# Designing a nanobody against a diguanylate cyclase

A surface that mixes charged and greasy side chains poses two chemical problems. Polar groups need new partners when they give up water, and nonpolar groups need a close fit without crowding. The site considered here, on a diguanylate cyclase from Acidobacteriota, is such a surface and is built mostly from helices. The binder is a nanobody (VHH) of 126 residues. All structures and binding effects described here are inferred by computation, not observed in experiments.

The target sequence, which may be one domain of the enzyme: MSGETGIRDLLTGLFTRDYFDEVIGRELERSRRHGISLSVLSVVIVNLEELEAGQEGRGVEVIVETAKALQRNLREADTVFRWDEDEFLALLFGTDAPSCRRKVEQLATLFRLWREGNGPVPAPVKVRLGAATHEKDIVFAAVLQAARAAARQQTRV

The starting nanobody: EVQLVESGGGLVQAGDSLRLSCTASGRTSDNFAMAWFRQAPGKEREFVSVIILTTLRTDYADSVRGRFSISADSAKNTVYLQMNSLKPEDTAVYYCAVALRVIWSGVGRTDFYDHWGQGTQVTVSS

Predicted structure:
């Protein structure tokens, strides 16, 4: 186990945002060197505050269960980060735009069950997804912003 | 090697705003974090603000939080520091710096940065 502060999120065991900042440059360099696609997936629990308010400890349960679901439904080559209190980010190495779209649809089907109250916690959990694929000559920051914005943009809650 | 040129400094009155610019040239594809530091007469260089170029994550020294804003324009290889509600205590030479690696806990330290600009003077009169 590394002695560096900020590598792993204590609640979920996922990598931290601090660690993402440390490694992303190297991952982008590998993608360019090998001509391998890289996709970004943003995952947001949009009703986390409501869940916390409705029952003490429910927010923690939802965060932990969401992290588990992402790890189970993504490949070992895919890396998941705890991005913010209500947000996760996944780097999908070797995943082009069509493959990324299929993965998003699979996850959306899973999280629809959670929205209906049929997930691992006895409450409706609203998870939203956004994704973008990094293409040649595009600044990565724009790709990251697009994925995160897509996860948060909705018509009505 | 990266070259950094700051601009936008000047003499202003307390309460005024200024925008500093830092333009990077040379090999900018490896630049991962850019920061502003400042040095007042007789003091050591101190952290002001940082932006992570790959993620646009930002941070600020407590003394400027809420008054200063850092941003980036990657098309122009330029980072900006918008300084609002300036105080005489903000008087300093402002330096731009770049780090080729990011360790978030280290972004406030001067020895974390690999290249530095020559500085631009900001003077805030009372």
């Amino acid at each position: 186990m590394s002695g560096e502060t900020g590598i792993r999120d204590l609640l979920t065991g996922l990598f931290t945002r601090d660690y993402f900042d440390e490694v992303i440059g190297r991952e982008l360099e590998r993608s360019r060197r090998h001509g391998i696609s890289l996709s970004v997936l943003s995952v947001v629990i949009v009703n986390l505050e409501e869940l916390e308010a409705g029952q003490e400890g429910r927010g923690v349960e939802v965060i932990v269960e969401t992290a588990k679901a992402l790890q189970r439904n993504l490949r070992e080559a895919d890396t998941v980060f705890r991005w913010d209190e209500d947000e996760f980010l996944a780097l999908l190495f070797g995943t082009d735009a069509p493959s990324c779209r299929r993965k998003v649809e699979q996850l959306a089907t899973l999280f629809r069950l959670w929205r209906e109250g049929n997930g691992p916690v006895p409450a409706p959990v609203k998870v939203r997804l956004g994704a973008a694929t990094h293409e040649k000559d595009i600044v990565f920051a724009a790709v990251l912003q697009a994925a995160r914005a897509a996860a948060r943009q909705q018509t009505r809650v | 090697e990266v070259q950094l040129v700051e601009s936008g400094g000047g003499l202003v009155q307390a309460g005024d705003s200024l925008r500093l610019s830092c333009t990077a040239s040379g090999r900018t594809s490896d630049n991962f974090a850019m920061a502003w530091f400042r040095q007042a007469p007789g003091k050591e260089r101190e952290f002001v603000s940082v932006i992570i170029l790959t993620t646009l994550r930002t941070d600020y020294a407590d003394s400027v939080r809420g008054r200063f804003s850092i941003s980036a324009d990657s098309a122009k290889n330029t980072v900006y520091l918008q300084m609002n509600s300036l105080k005489p205590e903000d008087t300093a030479v402002y330096y731009c710096a770049v780090a080729l690696r990011v360790i978030w806990s280290g972004v406030g330290r001067t020895d974390f940065y690999d290249h530095w600009g020559q500085g631009t003077q900001v003077t805030v009169s009372s």

Numbering runs sequentially along each chain and follows no antibody scheme. Every mutation is in the binder, and each variant is built on, and compared with, the best design so far.

## Tyrosines in place of Ile52 and Thr55

Both positions lie in CDR2. Ile52 rests against target Asp21, while Thr55 hydrogen-bonds to that aspartate and touches target Phe20 and Leu144.

The pair of tyrosines is predicted to be harmful, and the starting design stays. The variant has no reliable modelled position on the target. Two large rings may crowd the space around Asp21, though neither can be blamed individually.

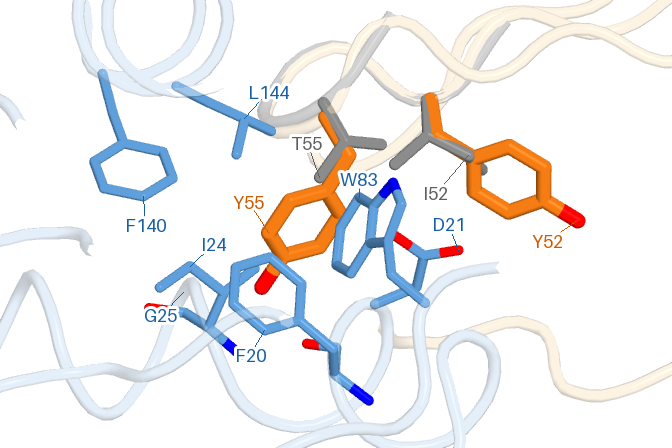
Tyrosines at 52 and 55 are overlaid on the earlier pose near target Phe20, Asp21 and Leu144, with old side chains gray, new ones orange and target residues blue. In every panel, a dashed line is a polar contact in that particular model; a bond that most other predictions lack is treated as absent in the text.

## Arginine in place of Gly108

Gly108, in CDR3, has no consistent contact with the target. Arginine adds a long, positively charged side chain.

This mutation is predicted to be helpful and is carried forward. Arg108 finds no lasting partner either, so the contacts do not explain the gain.

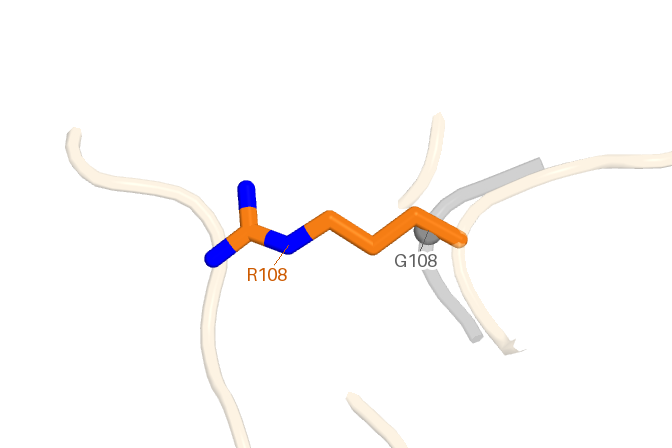
Arginine replaces Gly108, with no target residue near enough to draw.

## Glutamine in place of Arg57

Arg57, in CDR2, forms salt bridges with target Asp18 and Asp21, but also sits near the like charge of target Arg17. Glutamine is polar and neutral.

The exchange is predicted to be severely damaging, so arginine stays. No dependable pose emerges. In this setting, losing the attraction to the aspartates probably costs more than relieving the repulsion saves.

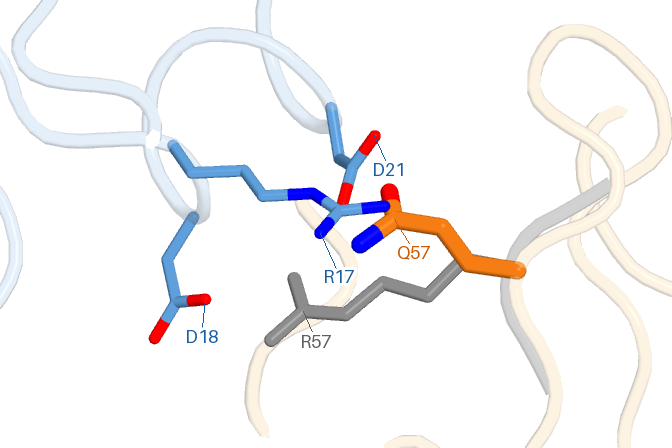
Glutamine in place of Arg57 is overlaid on the earlier pose beside target Arg17, Asp18 and Asp21.

## Isoleucine in place of Thr54

In the best design so far, Thr54 of CDR2 makes a backbone-to-backbone hydrogen bond with target Ala141.

Isoleucine is predicted to be advantageous and is kept. The backbone bond survives, and the side chain now lies against target Ile24, Leu28 and Phe140. Isoleucine shares threonine's branch at the beta carbon but has an ethyl group instead of the hydroxyl. It probably covers this greasy patch without stranding a polar group.

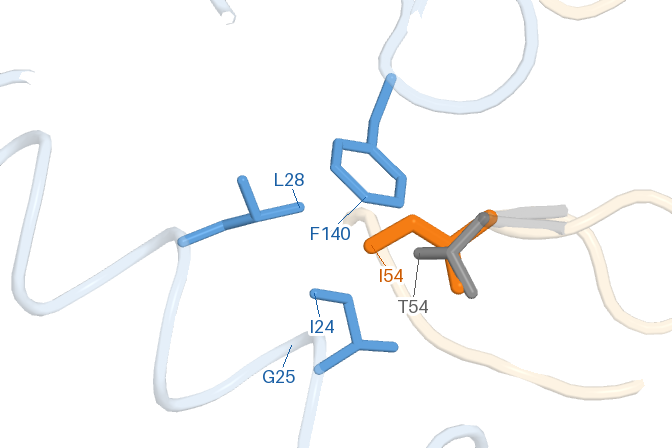
Isoleucine replaces Thr54 next to target Ile24, Leu28 and Phe140.

## Glutamine in place of Arg57, alongside Ile54

With Ile54 present, Arg57 bridges to target Asp18 and Asp21 and lies against the positively charged target Arg17.

Glutamine is again predicted to be very harmful and is dropped. The binder cannot be placed with confidence, which suggests that the added nonpolar packing does not make up for the lost salt bridges.

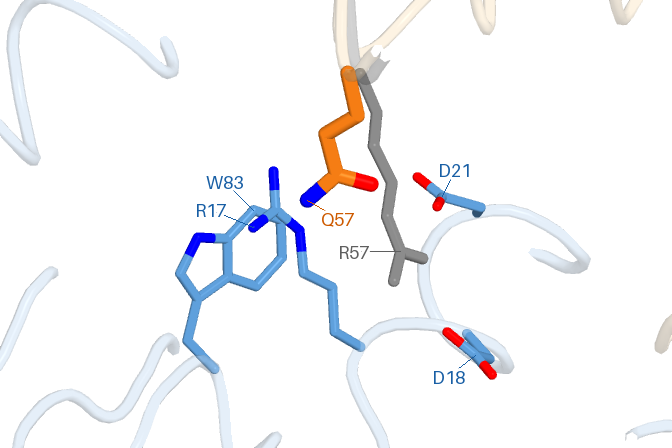
Glutamine in place of Arg57 is shown on the earlier pose with target Arg17, Asp18, Asp21 and Trp83.

## Tyrosine in place of Arg109

Arg109, in CDR3, has no regular partner on the target. Tyrosine exchanges its charge for an aromatic ring.

The prediction is that this is highly damaging, and Arg109 remains. The pose becomes uncertain, and no lost contact accounts for it. The arginine might support the loop's shape or add long-range attraction to the acidic site.

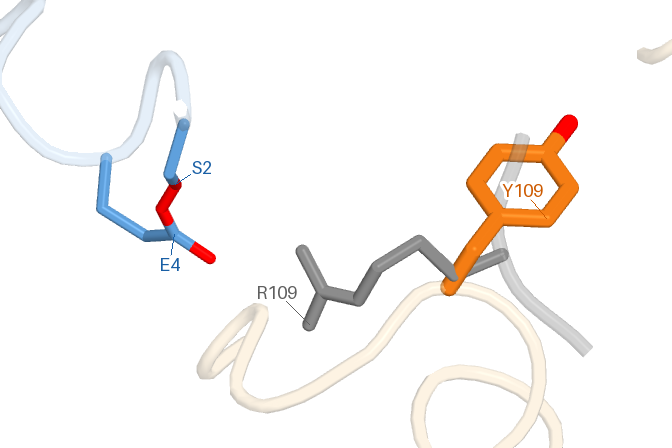
Tyrosine in place of Arg109 is overlaid on the earlier pose near target Ser2 and Glu4.

## Isoleucine in place of Trp104

Trp104, in CDR3, leans on target Asp18. Isoleucine is also hydrophobic, but smaller and not aromatic.

This variant is predicted to be strongly harmful and is set aside. It yields no trustworthy complex. Tryptophan offers a broad, flat face and a ring NH able to donate a hydrogen bond, and either could matter beside acidic residues.

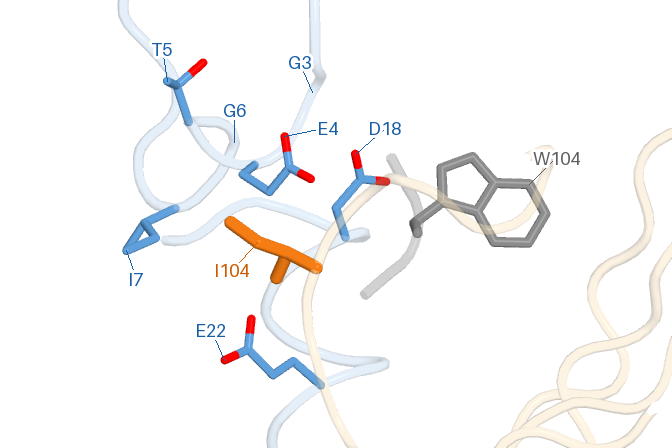
Isoleucine in place of Trp104 is shown on the earlier pose, with target residues including Glu4, Asp18 and Glu22.

## Alanine in place of Thr55 and leucine in place of Ser105

Thr55 hydrogen-bonds to target Asp21 and contacts target Phe20 and Leu144. Ser105, in CDR3, only grazes target Glu4.

Together the mutations are predicted to be very damaging, and neither is kept. The binder's placement is unresolved. Removing the hydroxyl that serves Asp21 is a plausible cause, but the leucine may also contribute.

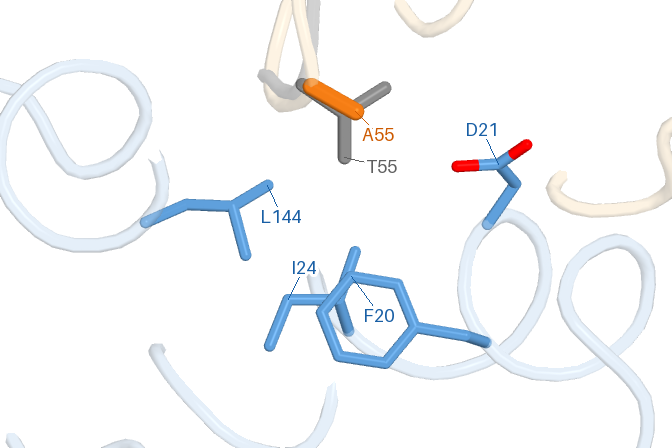
Alanine in place of Thr55 is overlaid on the earlier pose among target Phe20, Asp21, Ile24 and Leu144.

## Leucine in place of Ile54 and isoleucine in place of Val102

Ile54 covers target Ile24, Leu28 and Phe140 and holds the backbone bond to target Ala141. Val102, in CDR3, touches target Asp21.

These conservative mutations are predicted to be harmful, so the best design so far stands. Both new residues keep the same partners, leaving the loss unexplained by contacts. Shifted branching at 54 or extra bulk at 102 could worsen the fit.

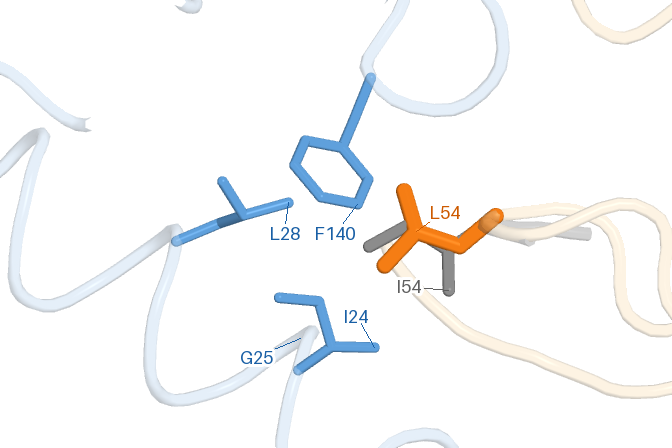
Leucine replaces Ile54 beside target Ile24, Leu28 and Phe140.

## Threonine in place of Ser105

Ser105 has only a marginal contact with target Glu4. Threonine keeps the hydroxyl and adds a methyl group.

The addition is predicted to be damaging, and serine is retained. Thr105 brushes target Asp18 instead, and so faint a contact gives no clear explanation. Both larger residues tried here occur in poorer variants, although only threonine is tested alone.

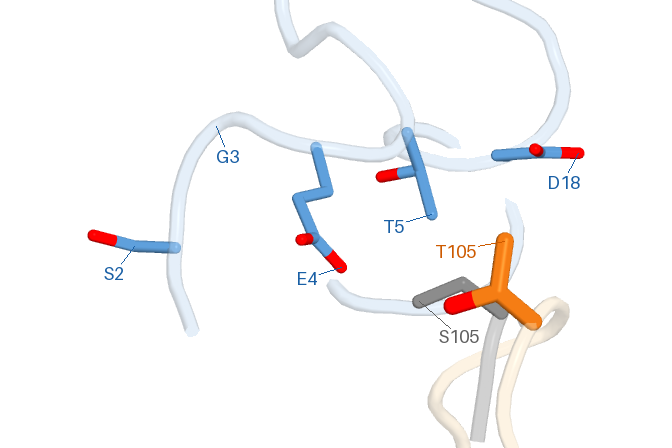
Threonine replaces Ser105 near target Glu4 and Asp18.

## Phenylalanine in place of Ile54

Ile54 sits on target Ile24, Leu28 and Phe140, with its backbone bonded to target Ala141. Phenylalanine brings a larger nonpolar surface.

The ring is predicted to be markedly harmful, and isoleucine stays. Phe54 touches target Ile24, Gly25 and Leu28, but loses Phe140 and the backbone bond. Elsewhere, framework Ser74 meets target Val139. The ring probably fits too poorly to let the loop lie close, so shape seems to matter as well as hydrophobicity.

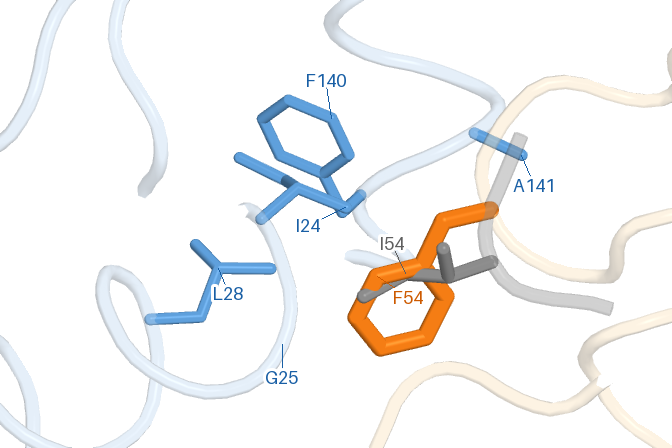
Phenylalanine replaces Ile54 among target Ile24, Gly25, Leu28, Phe140 and Ala141.

## Serine in place of Thr55

Thr55 donates a hydrogen bond to target Asp21 and touches target Phe20 and Leu144. Serine is threonine without the methyl group.

Trimming the side chain is predicted to be helpful, and Ser55 joins the best design so far. It keeps the bond to Asp21 and now rests on target Trp83. In CDR1, Asp30 reaches target Gly25 and Leu28, and Asn31 reaches target Ile24. Meanwhile binder Ile54 leaves target Leu28, binder Leu56 leaves target Ala141, and binder Arg57 loses its salt bridge to target Asp21. The smaller residue apparently lets the binder settle differently while preserving the hydroxyl's role.

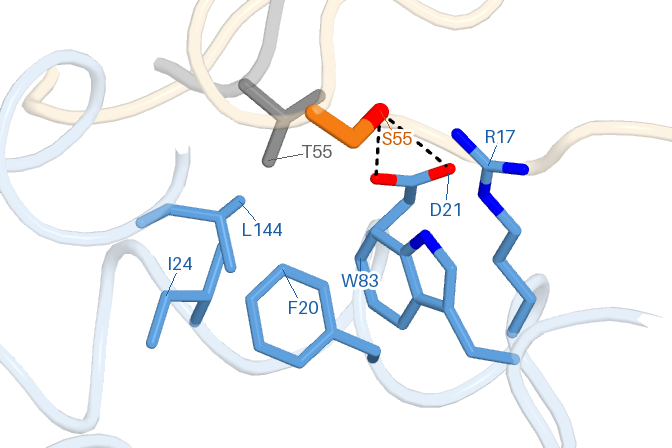
Serine replaces Thr55, with target residues including Phe20, Asp21, Trp83 and Leu144.

## Glutamine in place of Arg57, alongside Ser55

Arg57 now has a salt bridge only to target Asp18, and still lies against target Arg17.

Here too, glutamine is predicted to be severely damaging and is not adopted. No convincing pose is found, so the arginine's charge or reach still seems to be needed in this version of the loop.

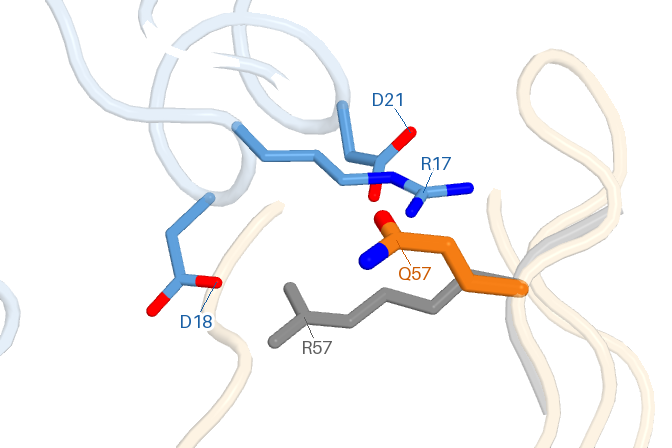
Glutamine in place of Arg57 is laid over the earlier pose next to target Arg17, Asp18 and Asp21.

## Leucine in place of Ser55

Ser55 hydrogen-bonds to target Asp21 and contacts target Trp83. Leucine is bulkier and wholly nonpolar.

This mutation is predicted to be very harmful, so Ser55 remains. The complex can no longer be modelled reliably. Leucine probably crowds the site and deprives Asp21 of a partner. A preference for a small hydroxyl side chain would also fit the tyrosine and alanine variants.

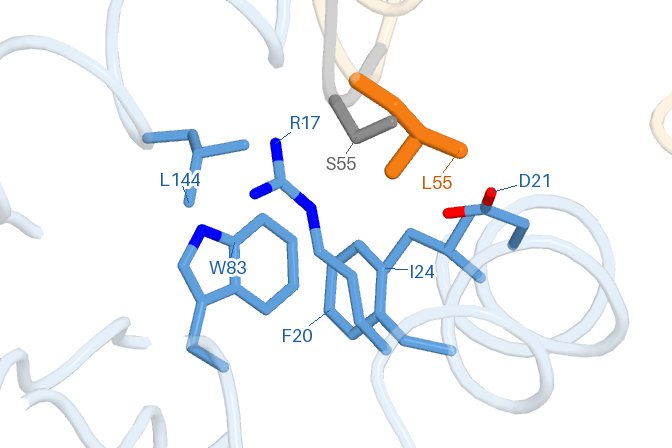
Leucine in place of Ser55 is overlaid on the earlier pose near target Phe20, Asp21 and Trp83.

## Methionine in place of Leu53 and glutamine in place of Arg57

Leu53, in CDR2, makes only glancing contact with target Ala141. Arg57 pairs with target Asp18 and lies against target Arg17.

The combination is predicted to be advantageous, and both mutations are carried forward. Gln57 hydrogen-bonds to target Asp18 and Asp21 and rests on Arg17 without a clash of charges. In CDR3, Val102 gains contact with target Glu22, while Trp104 gains a hydrogen bond to Asp21 and a backbone hydrogen bond to Glu22.

Glutamine alone fares badly in this same background, so Met53 is what changes its outcome. Yet Met53 hardly touches Ala141, and the contacts do not show how it acts. Its flexible side chain may let the loop adjust. Methionine is not tested alone, so the gain belongs to the pair.

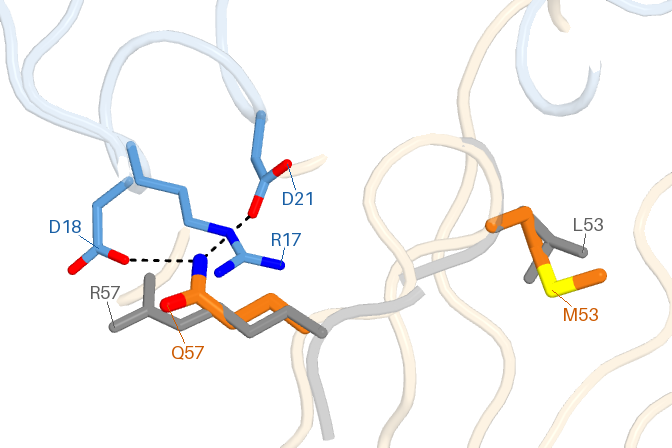
Glutamine replaces Arg57 beside target Arg17, Asp18 and Asp21 in the variant that also carries Met53.

## Leucine in place of Thr28

The binder's Thr28, in CDR1, makes no persistent contact with the target.

Leucine is predicted to be harmless but brings no clear gain, so threonine stays. The new side chain also remains out of contact, which probably explains the indifference.

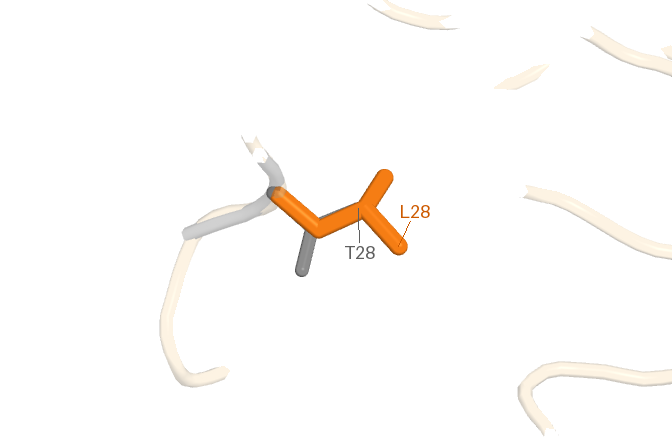
Leucine replaces binder Thr28, with no target residue close enough to show.

## The resulting design

The overall best design carries Met53, Ile54, Ser55, Gln57 and Arg108. It is predicted to be far better than the starting nanobody, and its interface is modelled with confidence.

Its sequence: EVQLVESGGGLVQAGDSLRLSCTASGRTSDNFAMAWFRQAPGKEREFVSVIIMISLQTDYADSVRGRFSISADSAKNTVYLQMNSLKPEDTAVYYCAVALRVIWSGVRRTDFYDHWGQGTQVTVSS

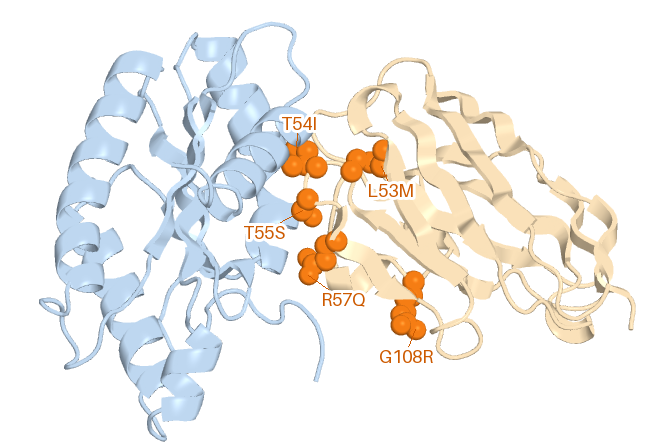
The whole final complex shows the target in pale blue, the binder in pale orange and the side chains that differ from the start as orange spheres.

## What this target wants from a binder

The predictions favor hydrogen-bond donors gathered around target Asp21. Binder Ser55, Gln57 and Trp104 all bond to it, with Ile52 and Val102 packed alongside. Position 55 does best with a small hydroxyl side chain. Tryptophan at 104 spans target Asp18 and Glu22. Position 57 suits arginine when Leu53 is present, and glutamine is favored only together with Met53.

On the nonpolar side, the predictions favor a beta-branched aliphatic residue at 54, where isoleucine finally lies against target Phe20, Ile24 and Phe140. CDR1 extends the interface: binder Asp30 forms a salt bridge with target Arg32, and binder Asn31 bonds to the backbone of target Asp21. These two positions are not tested by mutation.

The predictions argue against a phenyl ring at 54, bulky or nonpolar residues at 55, isoleucine at 104 and enlarging Ser105. They also favor arginines at 108 and 109 despite their lack of stable contacts, so a residue that does not touch the target is not necessarily free to change.